# Tuning an antibody against gacY, one step at a time

The target is Rho GTPase-activating protein gacY from *Dictyostelium discoideum*.

Target sequence: APLEDVINRPDNPGEIPVLFEKGIAYLSRRGLQVEGLFRLSGANSQIKSLRQGFDQGEDVDLEDVEDVHTVAGLLKLYLRELPSPLFPFDLYSSFIEISKGEQTKPQKVESLKLLLSLLPPANKALSKHLFKFLGKVIENSSVNKMNSVNLSIVFAPNLLKDKEGNVMDAVADAQFVNQVVQLILDNINILF

Starting antibody Fv, with heavy chain (HC) and light chain (LC) each numbered sequentially: VH: QVQLVQSGAEVKKPGSSVKVSCKASGGTFSDYAMNWVRQAPGQGLEWIGQIIPIFGTANYNAKFQGRVTITVDKSTTTAYMELSSLRSEDTAVYFCARGPYYDFWSGPFDYWGQGTTVTVSS VL: DIQMTQSPSSLSASVGDRVTITCKASQDISSYVAWYQQKPGKAPKFLIYAASSLQSGVPDRFSGSGSGTDFTLTISSLQPEDFATYFCQQYDSYPYTFGQGTKLEIK

All structures and outcomes here are computed predictions about the binding interface, not measurements.

## Step 1: HC T57E

In the presence of HC T57E, predicted binding to the target appears slightly enhanced. The threonine, in CDR-H2, hydrogen-bonds to target R39 and rests against it. Glutamate keeps the packing but loses the bond, and it sits near the like-charged target E35. HC W105 also loses contact with target R80.

These contacts do not explain the gain, though a general attraction to the positive arginine might contribute. This design becomes the parent.

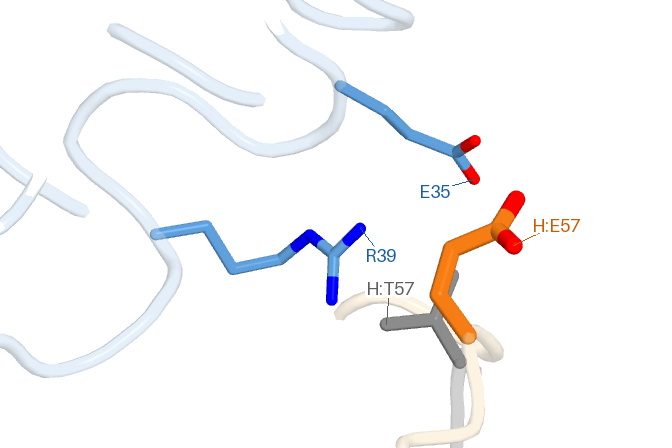
HC T57E beside target E35 and R39, with the old side chain in gray, the new one in orange and target residues in blue. The close-ups each come from a single predicted structure, whose polar contacts are dashed; only those that persist from model to model count as bonds in the text.

## Step 2: HC I52Y + E57T + P108Y

Due to HC I52Y + E57T + P108Y, the modelled interaction is probably undermined. Restoring HC T57 brings back its hydrogen bond to target R39. Nearby, HC I52 has no steady target contact, and the larger tyrosine only grazes that arginine. HC position 108, in CDR-H3, makes no lasting contact as either proline or tyrosine.

HC W105 gains packing against target K48 and L77, so the contacts offer no clear reason for a decline. The parent stays.

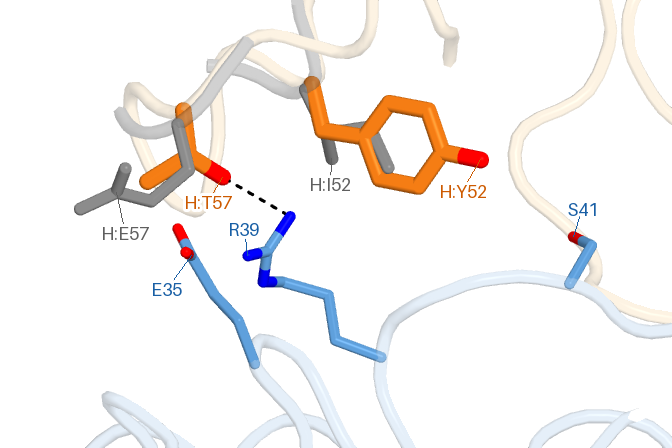
HC E57T and I52Y, shown with target E35, R39 and S41.

## Step 3: HC E57T + P108W + Y111P

Should HC E57T + P108W + Y111P be made, recognition of the target is predicted to continue roughly unaltered. HC T57 again bonds to target R39, while neither mutated CDR-H3 position holds a steady contact before or after.

Even so, the antibody shifts on the target, with HC Y102 meeting target P157 and HC W105 meeting target L77. Proline restricts the backbone, so moving one may reshape the loop. The mutations are not kept.

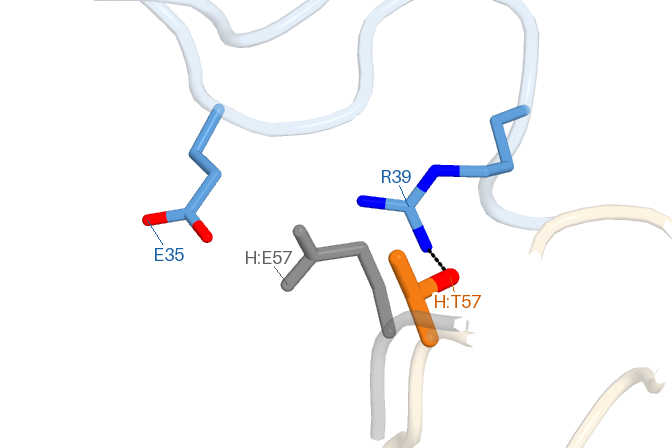
HC E57T next to target E35 and R39.

## Step 4: HC E57T + N59Y + P108Y

With HC E57T + N59Y + P108Y present, predicted binding appears diminished. HC N59, in CDR-H2, lies against target L40, and tyrosine does the same without finding another partner. HC T57 recovers its bond to target R39, HC Y108 makes no steady contact, and HC F104 picks up target G73.

The larger ring at HC position 59 may fit less well, but the contacts do not establish a cause. The parent is unchanged.

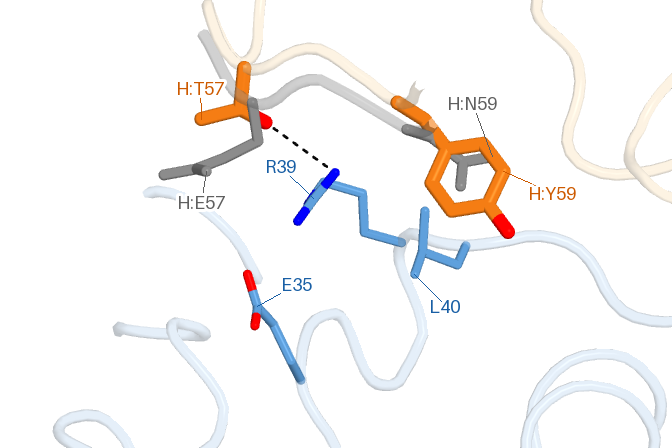
HC E57T and N59Y with target E35, R39 and L40.

## Step 5: HC E57T + P108A + Y111I

Owing to HC E57T + P108A + Y111I, the computed interaction is weakened. HC T57 bonds to target R39 as before, HC A108 just brushes target M168, and HC position 111 still has no steady partner.

The binding pose moves, bringing HC P100 against target M168 and taking HC N59 off target L40. That may be a poor exchange, although no single mutation can be blamed. None is carried forward.

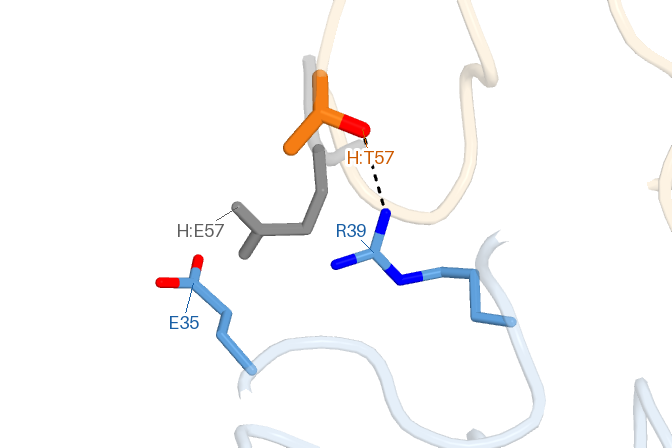
HC E57T, with target E35 and R39 drawn alongside.

## Step 6: HC E57T + F104Y + P108Y

If HC E57T + F104Y + P108Y is introduced, recognition is expected to deteriorate. HC F104, in CDR-H3, packs against target L77. Tyrosine retains that contact and also reaches target I47. HC T57 bonds to and rests on target R39, and HC Y108 remains without a partner.

Placing a polar hydroxyl among hydrophobic side chains could carry a cost, but that change is not tested alone. The parent stands.

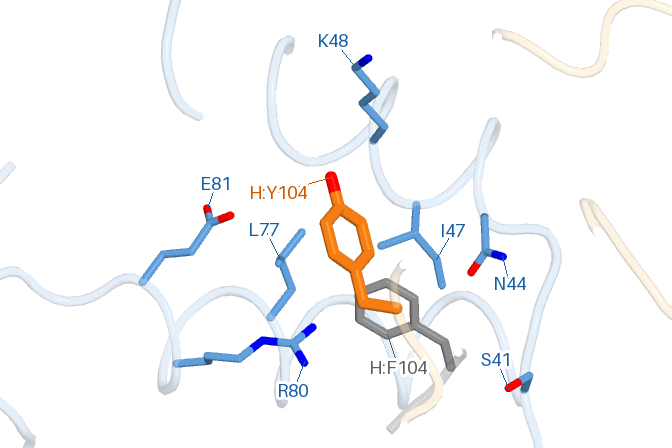
HC F104Y among target residues including I47, L77 and R80.

## Step 7: HC E57T + W105E + P108Y

In the presence of HC E57T + W105E + P108Y, modelled binding appears slightly enhanced. In the parent, the bulky CDR-H3 residue HC W105 only skims target S41, and the glutamate replacing it only skims target N44. HC T57 regains its bond to target R39, while HC Y108 has no steady contact. Elsewhere, HC F104 gains target G73 and HC D103 loses a salt bridge to target R80.

Steps 2, 4 and 6 share the other two mutations, which hints that HC W105E helps, but each has its own third change, so the comparison is not clean. This design becomes the parent, with HC T57, E105 and Y108.

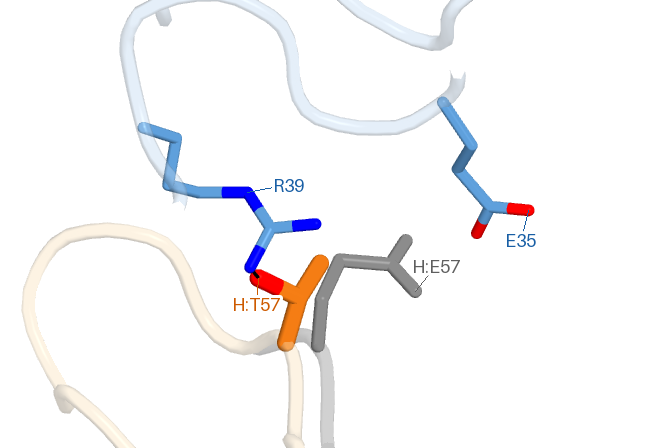
HC E57T in close-up with target E35 and R39.

## Step 8: HC D103E + E105H

Due to HC D103E + E105H, the predicted interaction is undermined. HC D103 packs against target K76 and forms a salt bridge with it, and the longer glutamate preserves both. Histidine at HC position 105 touches target N44 only lightly, as glutamate does.

The visible loss falls between the two mutations, where HC F104 comes away from target G73 and R80. Changing its neighbors may unseat the ring. Both mutations are dropped.

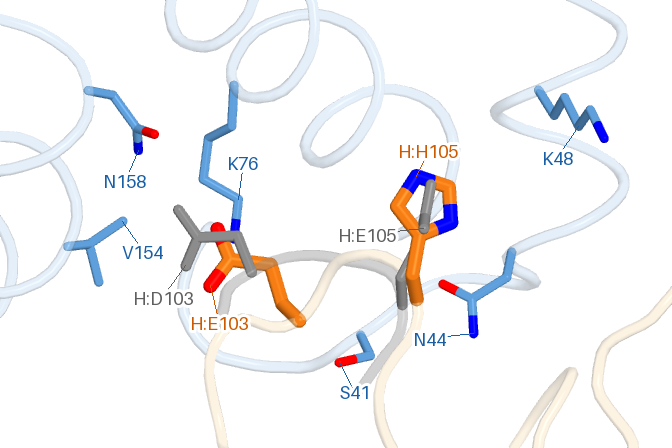
HC D103E and E105H with nearby target residues, including N44 and K76.

## Step 9: HC D31Y + T57E

Should HC D31Y + T57E be made, recognition of the target is predicted to improve. In CDR-H1, HC D31 makes glancing contact with target V171, whereas tyrosine brushes target A174 and N178. HC E57 again gives up the hydrogen bond to target R39 and packs against it, close to target E35.

An aromatic ring may suit this helical surface better than a charge does. However, HC T57E helps slightly by itself in step 1, so the tyrosine cannot be given sole credit. Both mutations join the parent.

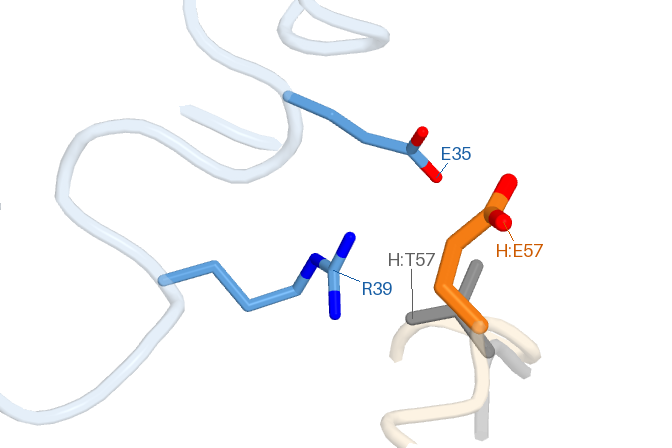
HC T57E near target E35 and R39.

## Step 10: HC F104T + E105F

With HC F104T + E105F in place, computed binding appears diminished. The pair effectively moves the phenyl ring one position along CDR-H3. HC F104 lies against target K76, L77 and R80, while the small threonine reaches only target I47. The new HC F105 contacts target N44, K48 and L77, with a backbone hydrogen bond to N44.

HC D103 also gains packing with target K76 and a salt bridge to target R80, and the HC S106 backbone bonds to target N44. These additions may not make up for vacating the original aromatic site. The parent is retained.

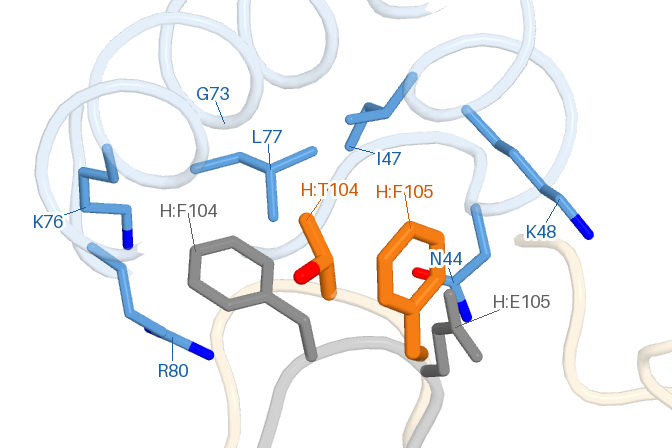
HC F104T and E105F amid target N44, I47, K48, K76, L77 and R80.

## Step 11: LC L54R + S93R

As a result of LC L54R + S93R, the modelled interaction is slightly reinforced. LC S93, in CDR-L3, rests against target A43. Arginine keeps that contact, and its longer side chain adds a hydrogen bond to target S45. LC position 54, in CDR-L2, has no steady contact in either form.

The new bond is a plausible source of the gain, though the mutations are not tested separately. Both enter the parent.

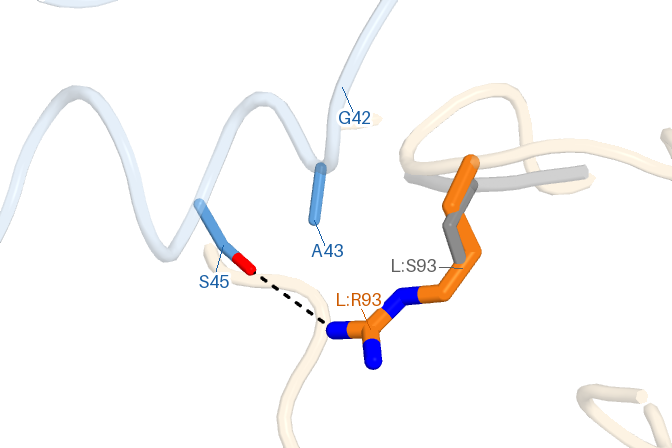
LC S93R beside target G42, A43 and S45.

## Step 12: HC N59I + F104Y

If HC N59I + F104Y is made, recognition is expected to deteriorate. Isoleucine at HC position 59 stays against target L40. HC Y104 keeps the packing with target K76, L77 and R80, adds hydrogen bonds to the backbone of K76 and L77, and bonds through its own backbone to target N44. LC S30 gains a bond to target K48.

Meanwhile, HC Y102 leaves target P157 and LC Y94 leaves target S41. Interface hydrogen bonds often just replace bonds to water, so they may not repay the lost packing. Neither mutation is kept.

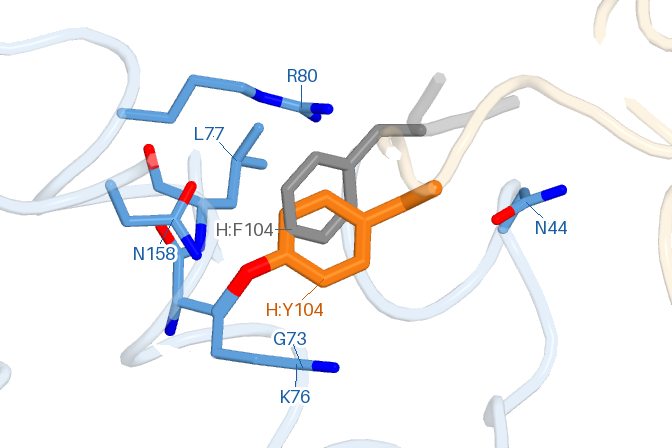
HC F104Y with target residues including N44, K76, L77 and R80.

## Step 13: HC E105W + LC S31D

In the presence of HC E105W + LC S31D, predicted binding appears essentially unaffected. Neither position has a steady contact in the parent. The tryptophan packs against target G73, K76 and L77 and makes a backbone bond to target N44. LC D31, in CDR-L1, forms a salt bridge with target K48.

HC F104, however, loses target K76 and L77, suggesting that the rings compete for one surface. HC Y102 trades packing on target P157 for a bond to the backbone of target V154, while HC D103 picks up P157 and a backbone bond to target R80. The parent stays.

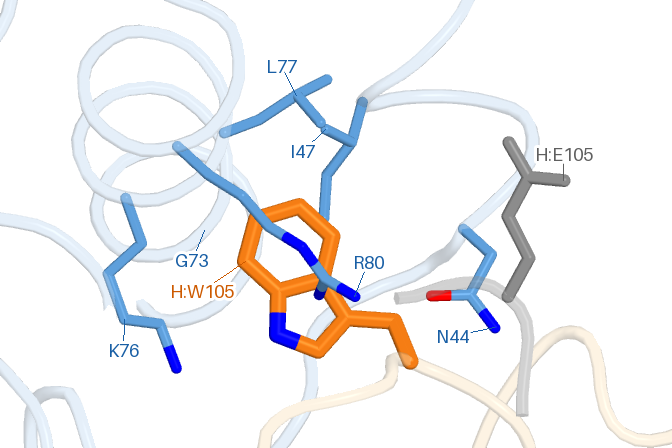
HC E105W with target residues including N44, G73, K76 and L77.

## Step 14: HC G27Y + E105W

Following HC G27Y + E105W, the computed interaction is largely undisturbed. HC position 27, in CDR-H1, holds no steady contact as glycine or tyrosine. HC W105 settles against target N44, L77 and R80, while HC F104 loses the latter two, again suggesting an exchange between neighbors.

HC Y31 also bonds to the backbone of target Q175, and HC Y32 and Y101 meet target V171, with no clear net benefit. The mutations are set aside.

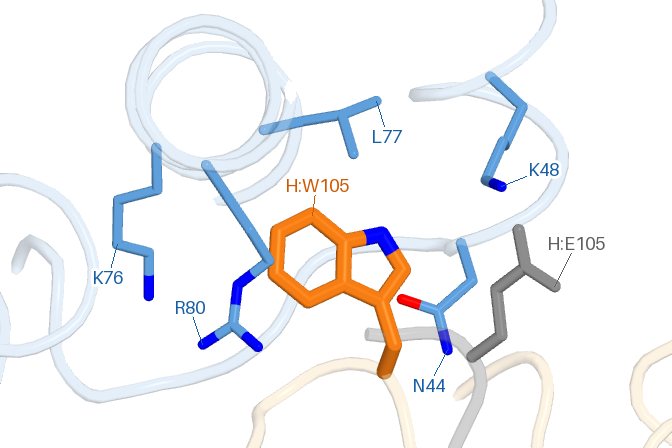
HC E105W alongside target N44, K48, K76, L77 and R80.

## Step 15: HC I52Y + F104Y + E105W

Should HC I52Y + F104Y + E105W be made, recognition is predicted to continue much as before. HC position 52 has no steady contact either way. HC Y104 packs against target K76 and L77, bonds to their backbone and makes its own backbone bond to target S41. Target R80 passes to HC W105, which also contacts target L77 and N44 and bonds to the latter through its backbone.

HC Y101 gains target V171, and the backbones of LC D28 and D92 gain bonds to target S45 and N44, respectively. HC Y102 loses target P157. The changes seem to cancel, and the parent remains.

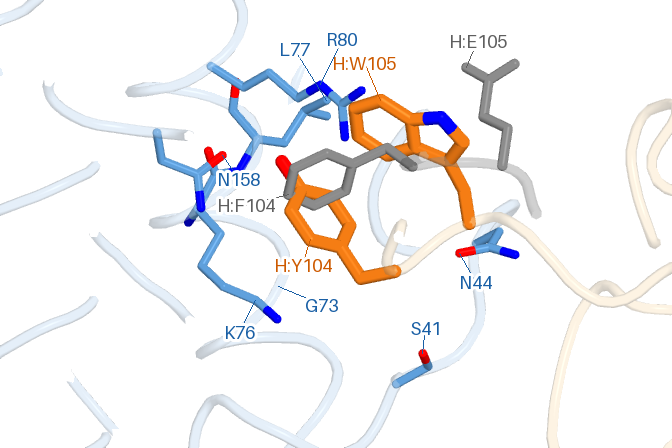
HC F104Y and E105W near target S41, N44, K76, L77 and R80, with the old binder laid onto the new pose.

## The resulting design

The best design is the one from step 11, carrying HC D31Y + T57E + W105E + P108Y and LC L54R + S93R. Its predicted binding is far better than that of the starting antibody, and its interface is modelled with confidence.

Final sequence: VH: QVQLVQSGAEVKKPGSSVKVSCKASGGTFSYYAMNWVRQAPGQGLEWIGQIIPIFGEANYNAKFQGRVTITVDKSTTTAYMELSSLRSEDTAVYFCARGPYYDFESGYFDYWGQGTTVTVSS VL: DIQMTQSPSSLSASVGDRVTITCKASQDISSYVAWYQQKPGKAPKFLIYAASSRQSGVPDRFSGSGSGTDFTLTISSLQPEDFATYFCQQYDRYPYTFGQGTKLEIK

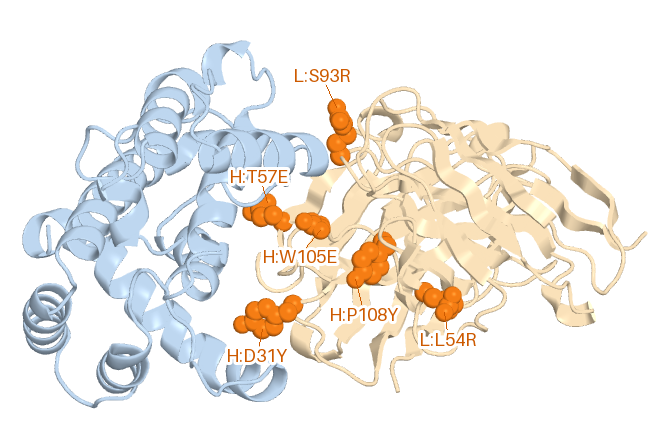
The final complex, with the target in pale blue, the antibody in pale orange and side chains that differ from the start as orange spheres.

## What gacY wants from a binder

The predictions favor hydrophobic and aromatic packing from the heavy chain. HC I54 and F55 cover the area around target I153, HC Y102 lies on target I153 and P157, and HC F104 sits against target K76, L77 and R80. Beside them, the models slightly prefer glutamate to threonine at HC position 57, next to target R39. Tyrosine at HC position 31 and glutamate at HC position 105 belong to favorable combinations, though neither makes firm contact.

From the light chain, the predictions favor hydrogen bonding around target N44 and S45. This comes from the LC Y91 backbone, LC D92 and a long donor such as LC R93, with LC S30 and Y32 packing alongside.

The models disfavor combinations that shrink HC F104, lengthen HC D103 or replace HC N59 with tyrosine or isoleucine, although none of these changes is tested alone. Designs that introduce tyrosine at HC position 104 or restore tryptophan at HC position 105 at best break even, so be wary of new contacts that come at the expense of existing packing.